Substitutions in a nanobody directed at an archaeal KhpB domain protein

The starting design was a 114-residue nanobody modeled against the RNA-binding protein KhpB N-terminal domain-containing protein from a Candidatus Bathyarchaeota archaeon. All the complexes here were computed, and every binding outcome is a prediction drawn from them rather than a measurement. Numbering is sequential along each chain and follows no antibody scheme.

Target sequence: MPEIIIDVSELKSKANGETIRELEDFLREKLGIEISFAGDEARIDSENIKKSYLKVILKKFLHKVDLKENFRVLSKGNNIFMFKERKVWVPPEE

Starting nanobody: QVQLQESGGGLVQAGGSLRLSCAASGSIGSISAMGWYRQAPGKQREFVAISIKRLLYYAGSVKGRFTISRDNAKNTVYLQMNSLEPEDTAVYYCNVRADGTSYWGQGTQVTVSA

Predicted complex (target, then binder):
């Protein structure tokens, strides 16, 4: 049974701790599954979840938390989805 | 009018840790960012870390050693400084942006001895 991996390493490194908990709650609500992130990833069974639907749901999460400008959803090979940082913010020099 | 109160500075040996706090009070509107800058003697003030909404940003020299966090209920920002080095010695200033206005604290001294 293939597993789908959701990689939050970059999101977790840039966002506050509540963001990952909000993602867990969002996915539980939208997919009707138990999910938790261990370290930088979560693994879910793909038997009843279409990858294209999951990608849409992950993009909707970014919209909900106002992070579409900062991250995109990247497919990495067969069963990995990642929140990928778009652009590094640089603080004002002055 | 917003007042900022920094605390948590002091003297620590290299390798040690300190936690800075900055509480905002007064006529606070909507806080959009809270962060930390530092200034060593004879140097320009430099960026350390900032929280903008839910995103956290760090200067390269402190990434992995310092952690910024917020308690929005208390309008307070924290800077956990681990693995301190003598080069971290500086006055640390709190910066808060509220309703389009930028506010600065008076600074708290951090001294890291070899």
């Amino acid at each position: 049974m293939p597993e789908i991996i959701i990689d939050v390493s970059e999101l977790k490194s840039k966002a506050n701790g509540e963001t990952i908990r909000e993602l867990e709650d969002f996915l539980r609500e939208k997919l009707g599954i138990e999910i938790s992130f261990a370290g930088d990833e979560a693994r879910i069974d793909s038997e009843n979840i279409k990858k294209s639907y999951l990608k849409v749901i992950l993009k909707k999460f970014l919209h909900k938390v106002d992070l579409k400008e900062n991250f995109r959803v990247l497919s990495k090979g067969n069963n990995i989805f990642m929140f990928k940082e778009r652009k590094v913010w640089v603080p004002p020099e002055e | 009018q917003v007042q900022l109160q920094e605390s948590g500075g002091g003297l620590v040996q290299a390798g040690g840790s300190l936690r800075l706090s900055c509480a905002a009070s007064g006529s606070i509107g909507s806080i959009s960012a809270m962060g930390w800058y530092r200034q060593a003697p004879g140097k320009q003030r430099e960026f350390v870390a900032i929280s903008i909404k839910r995103l956290l940003y760090y200067a390269g020299s402190v990434k992995g050693r310092f952690t910024i966090s917020r308690d929005n209920a208390k309008n307070t920002v924290y800077l956990q400084m681990n693995s301190l080095e003598p080069e971290d010695t500086a006055v640390y200033y709190c910066n808060v942006r509220a309703d389009g206005t930028s506010y600065w604290g008076q600074g708290t001294q951090v001294t890291v001895s070899a």

The nanobody sat on the target mainly through CDR2. Its Ile50, Ile52 and Tyr57 gathered around target Trp89, with framework Phe47 against target Pro91. Binder residues 53 to 56 lay across the target's 14–22 and 65–70 stretches, and framework Lys63 came close to the like charge of target Lys14. Each step was made on the best design so far, the parent.

The first step was L56F/Y57V. Binder Leu56 had a backbone hydrogen bond to target Lys14 and rested on Ala15, while Tyr57 leaned on target Trp89. Evaluated together, these gave a looser predicted binder than the parent. The variant could not be placed reliably; valine may have been too short for the indole, or phenylalanine too bulky.

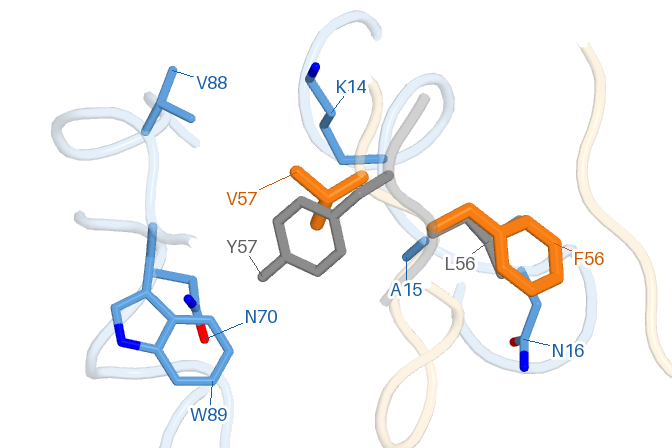
L56F/Y57V near target Lys14, Ala15 and Trp89, with old side chains gray, new ones orange and target residues blue. These views use one predicted model apiece and draw its polar contacts as dashes; a bond that most other predictions lack is treated as absent in the text.

Next came I52E/L55Y. Binder Ile52 touched target Trp89, and Leu55 lay against target Ala15, Leu67 and Asn70. The predicted effect on binding was detrimental. No dependable complex emerged. A carboxylate in a greasy site and a ring in a leucine's space are both plausible costs, but they were not separated.

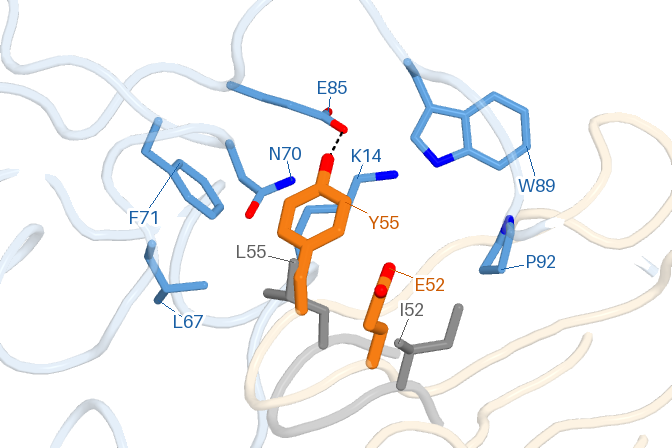
I52E/L55Y with target Leu67, Asn70 and Trp89.

I50S/L55W changed that same leucine along with binder Ile50, another neighbor of target Trp89. This variant was dropped, as it was predicted to bind worse. Its position on the target was uncertain. Serine would offer less nonpolar surface and tryptophan would need more room, and either could account for the result.

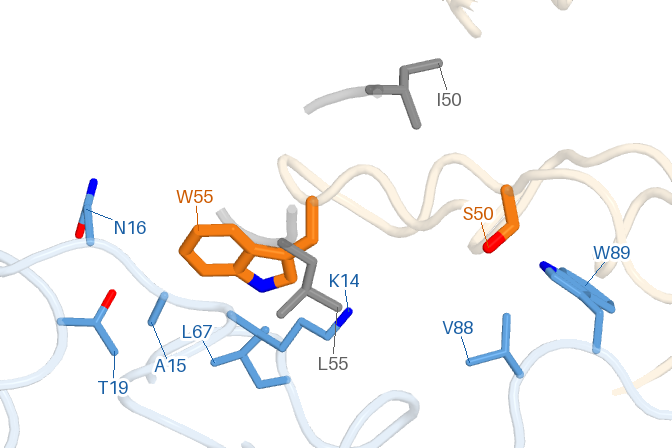
I50S/L55W with target Ala15, Leu67 and Trp89.

R54G/L55I paired a change at Leu55 with one at binder Arg54, which had a salt bridge to target Glu22, hydrogen bonds to Asn16, Thr19 and Val65, and packing against Thr19, Val65 and Leu67. Binding was expected to be stronger than the parent's, so both were carried forward. Gly54 only grazed target Asn16, Ile55 settled against Lys14, Ala15 and Phe71, and the nanobody shifted. Binder Ser32 and Ile52 now met target Asp66, while binder Lys53 left Asp66 and took over much of the arginine's site. The Leu56 backbone bond disappeared, as did Lys63's close approach to target Lys14. The benefit probably came from the reseating as a whole and cannot be assigned to either substitution.

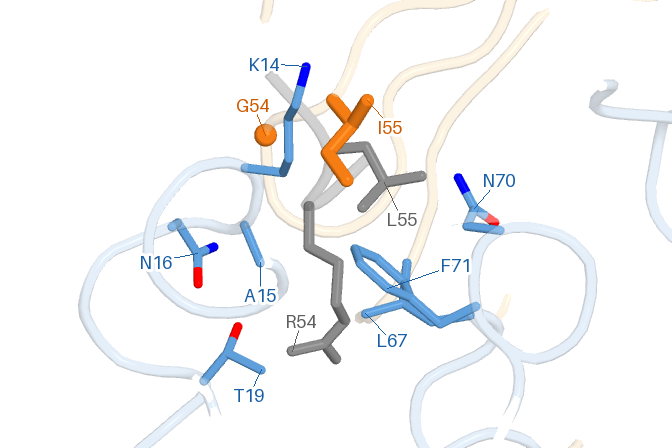
R54G/L55I with target Lys14, Ala15, Asn16, Thr19 and Phe71.

In the new pose binder Ile52 nestled among target Asp66, Leu67, Trp89 and Pro92, and I52V took one methyl group from it. The result was a weaker predicted binder than the parent. With no trustworthy pose to inspect, I can only infer that the site needed isoleucine's full length.

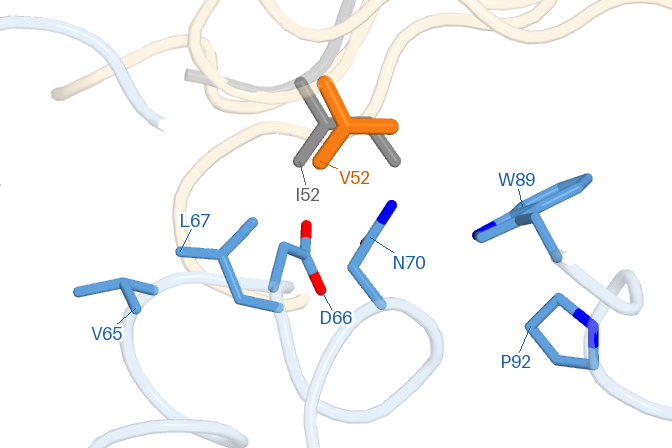
I52V with target Asp66, Leu67, Trp89 and Pro92.

Y57I replaced the binder tyrosine that by now hydrogen-bonded to target Asn70 and lay against both it and Trp89. The computed effect was strongly detrimental. The complex was left poorly defined. A short, branched side chain cannot make that hydrogen bond and probably lacked the reach to cover the tryptophan.

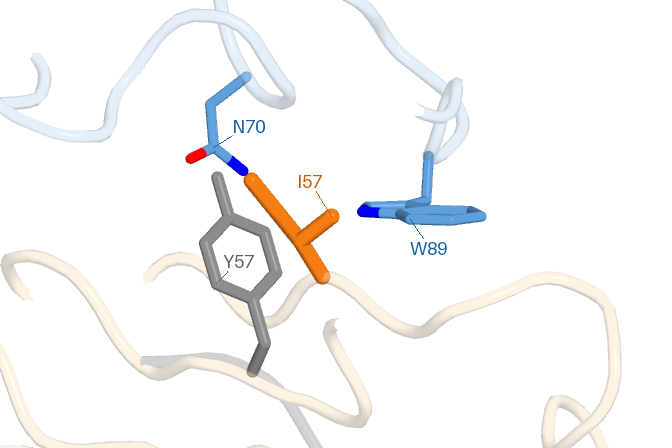
Y57I with target Asn70 and Trp89.

I52R/Y57F altered both of these binder positions, the isoleucine between target Asp66, Leu67, Trp89 and Pro92 and the tyrosine bonded to Asn70. The variant was discarded, with far worse predicted binding. It found no convincing placement. Arginine may have overfilled a snug site and phenylalanine lacks the hydroxyl, but their shares are unknown.

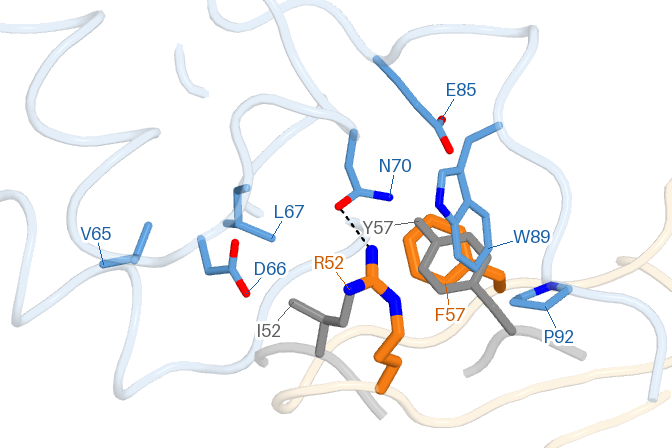
I52R/Y57F with target Asp66, Leu67, Asn70 and Trp89.

The next step was K53M. Binder Lys53 had a backbone hydrogen bond with target Asn16, a salt bridge to Glu22, and contact with Val65 and Leu67. We would expect this variant to bind more strongly than the parent, and it was retained. Met53 gave up the salt bridge but kept the nonpolar contacts, added target Thr19, and extended the backbone hydrogen bonding to Asn16. This largely nonpolar site apparently gained more from a flexible, uncharged chain than from the ion pair.

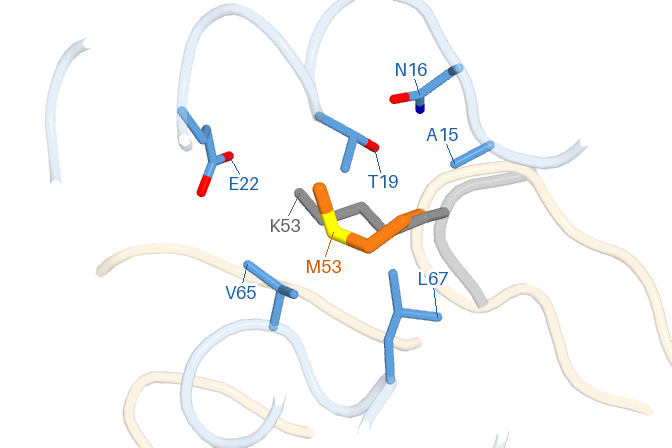
K53M with target Asn16, Thr19, Glu22, Val65 and Leu67.

G54N put a side chain on the binder glycine that just brushed target Asn16. It produced a much looser predicted binder than the parent. Asn54 did pack against Asn16, but neighboring Met53 lost its backbone hydrogen bonds to that residue. Glycine likely allowed the loop the shape or close approach those bonds required, and the new contact was a poor exchange.

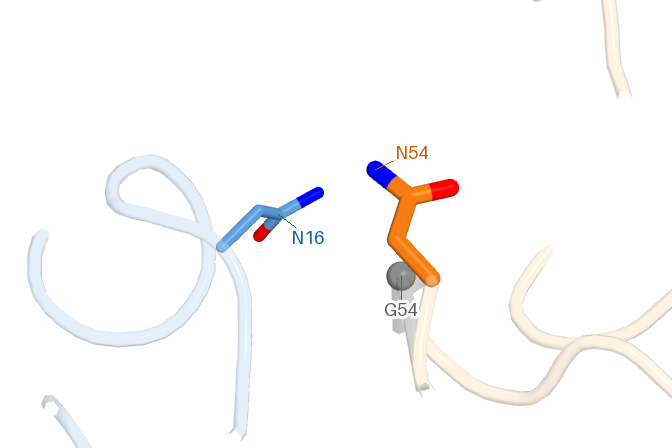
G54N beside target Asn16.

I55Y/R97T reached into two loops. Binder Ile55 sat on target Lys14, Ala15 and Phe71, while Arg97 in CDR3 formed a salt bridge with target Asp66, touched Pro92 and hydrogen-bonded to the Glu93 backbone. The predicted effect was very unfavorable. No reliable pose was obtained. Threonine could not supply the salt bridge, and every variant with an aromatic at 55 had now fallen behind, though always alongside another substitution.

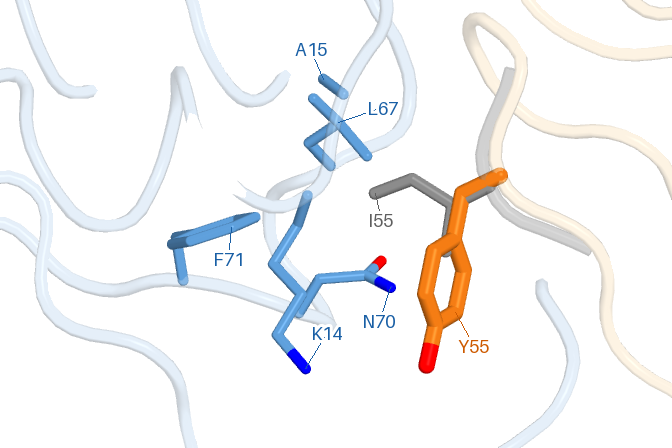
I55Y, laid onto the earlier design's pose, with target Lys14, Ala15 and Phe71.

S30L changed a CDR1 serine that made only glancing contact with target Glu22 and Lys64. This variant was kept, being predicted to bind better. Leu30 lay against Glu22, in the helix at the edge of the site. The carbon stem of a glutamate is usable packing surface, and leucine presumably covered it as serine could not.

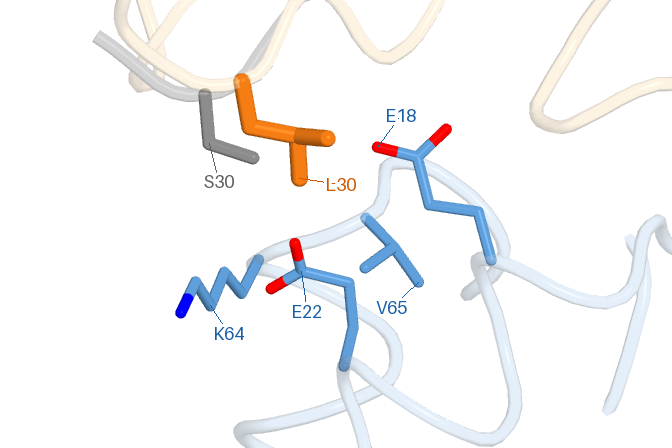
S30L with target Glu18, Glu22 and Lys64.

R97E reversed the charge of the binder arginine that lay against target Asp66 and paired with it. Expected binding was far weaker than the parent's. The model could not settle on a complex. Repulsion is the natural reading, since a carboxylate would face Asp66 with the acidic target tail nearby.

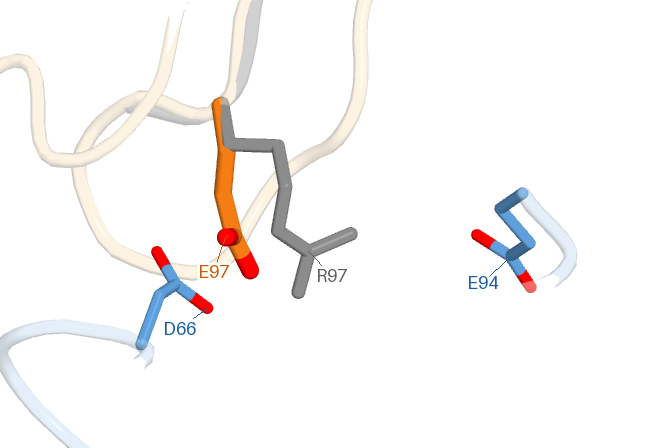
R97E, laid onto the earlier design's pose, with target Asp66 and Glu94.

I52Y returned to the binder isoleucine held by target Asp66, Leu67 and Trp89. The resulting nanobody was predicted to bind much more loosely than the parent. Its placement was unresolved. Since both the smaller valine and the larger tyrosine had lost ground on their own, this site seemed to select closely for size and shape.

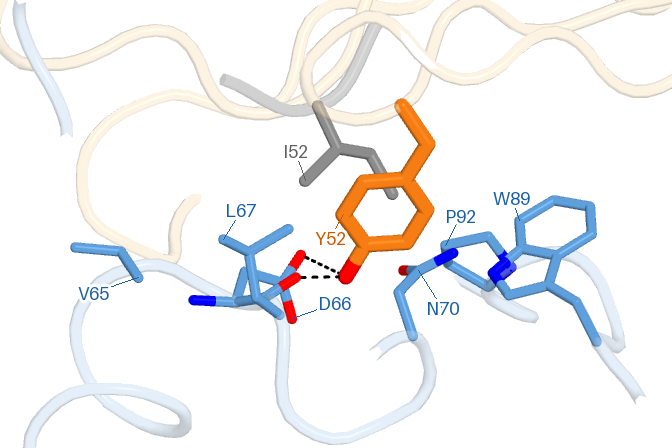
I52Y with target Asp66, Leu67 and Trp89.

L30F/S32Y put two rings into CDR1. Binder Leu30 rested on target Glu22, and Ser32 fitted against target Val65 and Asp66, hydrogen-bonding to the latter. The modeled effect on binding was severely detrimental. No credible arrangement came out. I suspect tyrosine had no room in the serine's close quarters, although the phenylalanine may have contributed.

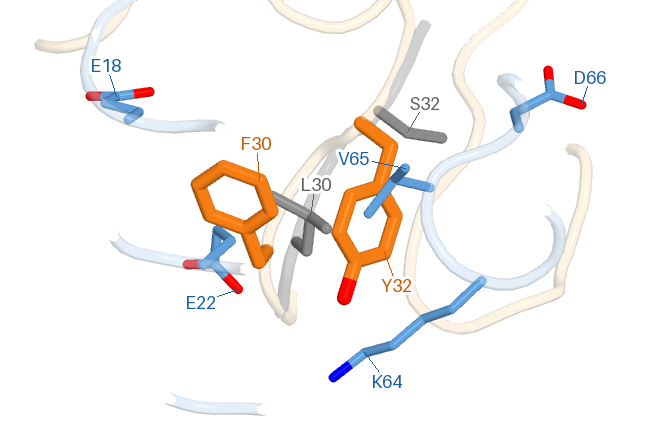
L30F/S32Y with target Glu22, Val65 and Asp66.

Y57R exchanged the binder tyrosine that bonded to target Asn70 and leaned on Trp89. The variant was predicted to bind better and became the parent. Arg57 stayed against Trp89 and formed a salt bridge with target Glu85 on a nearby strand. Like tyrosine, and unlike isoleucine, arginine is long with a flat polar end, which probably let it cover the indole while adding a favorable charge.

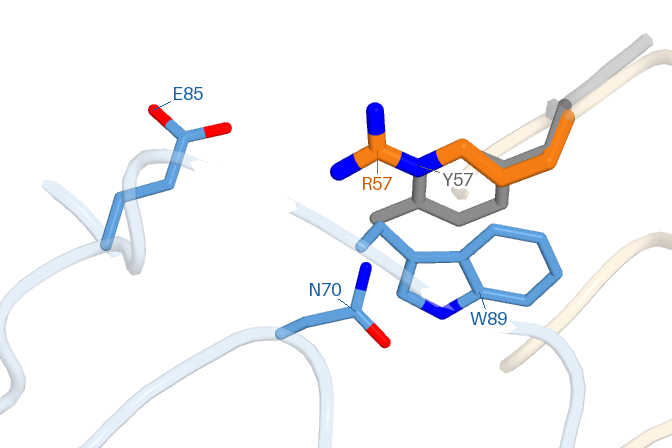
Y57R with target Asn70, Glu85 and Trp89.

In S32P/I50G, the binder residues replaced were the serine hydrogen-bonded to target Asp66 and the isoleucine touching Trp89. We would expect much weaker binding than the parent's. Pro32 still met target Val65 and Asp66 but made no hydrogen bond, and Gly50 had no lasting contact. Binder Ala33 moved against Asp66, evidently too little to offset the lost bond and packing, whose separate costs are unknown.

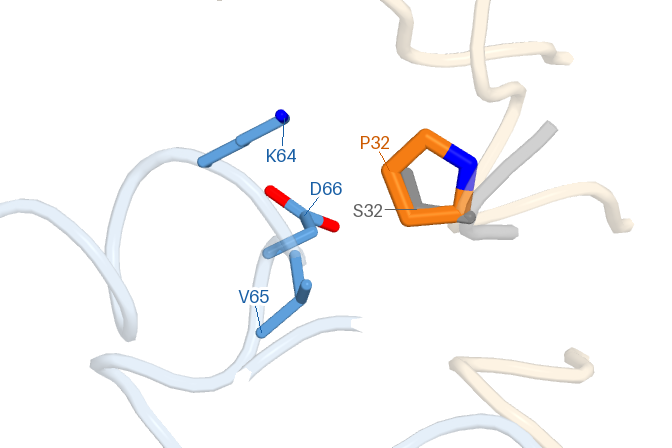
S32P with target Lys64, Val65 and Asp66.

I50M/S102V changed binder Ile50, still beside target Trp89, and Ser102 in CDR3, which had no persistent target contact. The pair gave a tighter predicted binder than the parent and was carried forward. Met50 packed against target Pro92 instead of Trp89, while Val102 also stayed clear of the target. Methionine's reach toward the proline is the visible explanation, but an indirect effect of the valine cannot be excluded.

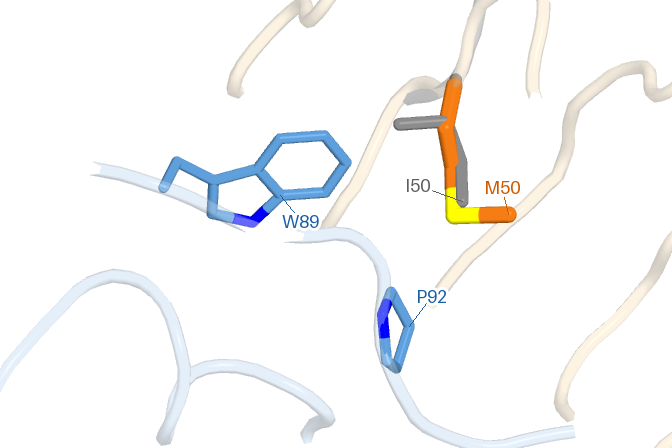
I50M with target Trp89 and Pro92.

R97N shortened and neutralized the binder arginine that engaged target Asp66, Pro92 and the Glu93 backbone. The predicted effect was strongly detrimental. Asn97 still touched and hydrogen-bonded to Asp66, but the salt bridge and the reach to the target's tail were gone. Binder Met50 also lost Pro92, while Ile55 picked up target Asn70. Taken with the glutamate and threonine variants, this suggests the position needed length and positive charge.

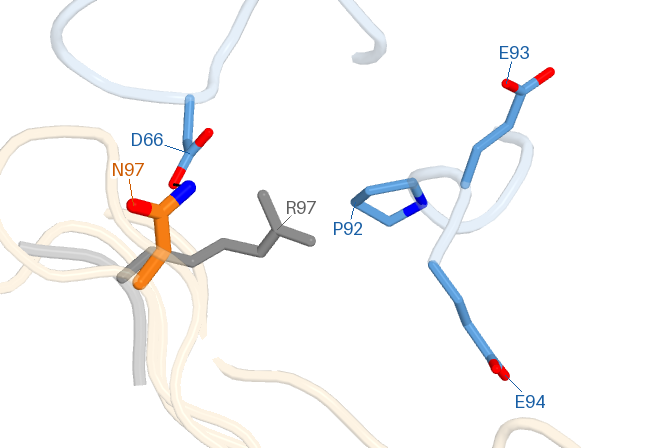
R97N with target Asp66, Pro92, Glu93 and Glu94.

The best design overall carried S30L/I50M/K53M/R54G/L55I/Y57R/S102V. It was predicted to bind far better than the starting nanobody, with a confidently modeled interface.

Final nanobody: QVQLQESGGGLVQAGGSLRLSCAASGSIGLISAMGWYRQAPGKQREFVAMSIMGILRYAGSVKGRFTISRDNAKNTVYLQMNSLEPEDTAVYYCNVRADGTVYWGQGTQVTVSA

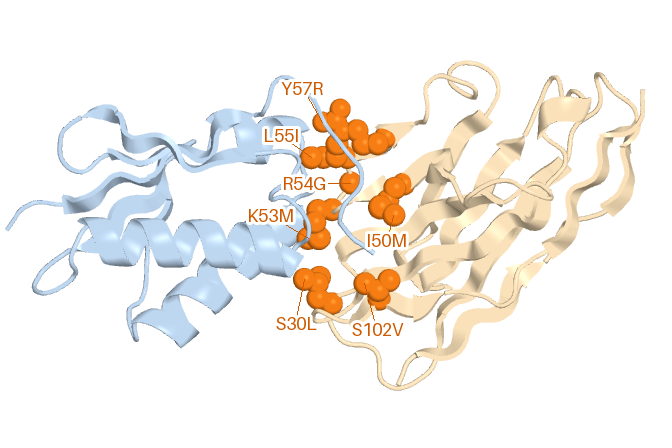
The whole final complex, target pale blue and binder pale orange, with side chains that differ from the start as orange spheres.

For this target, the predictions favor a close nonpolar fit from CDR2, flanked by positive charges that meet specific carboxylates. On the binder, isoleucine is preferred at 52, among target Asp66, Leu67 and Trp89. Methionine at 53 covers target Thr19, Val65 and Leu67 while its backbone bonds to Asn16, apparently helped by glycine at 54. Ile55 on target Phe71 and Met50 on Pro92 extend the fit, though each arrived with a partner substitution. Arginine is favored at 97 for target Asp66, and at 57 for Glu85 and Trp89, where the final model also showed a hydrogen bond to Asn70. CDR1 appears to want leucine at 30 against the target's Glu18 and Glu22, and a small hydrogen-bonding residue at 32 for Asp66. Framework Arg45, Phe47 and Trp104 also met the target's C-terminal stretch but were never varied.

The predictions argue against resizing binder position 52, putting asparagine at 54, using short branched residues at 57, and shortening or reversing the charge at 97. Aromatics at 32 or 55 and very small residues at 50 also look unfavorable, although that evidence comes only from paired substitutions.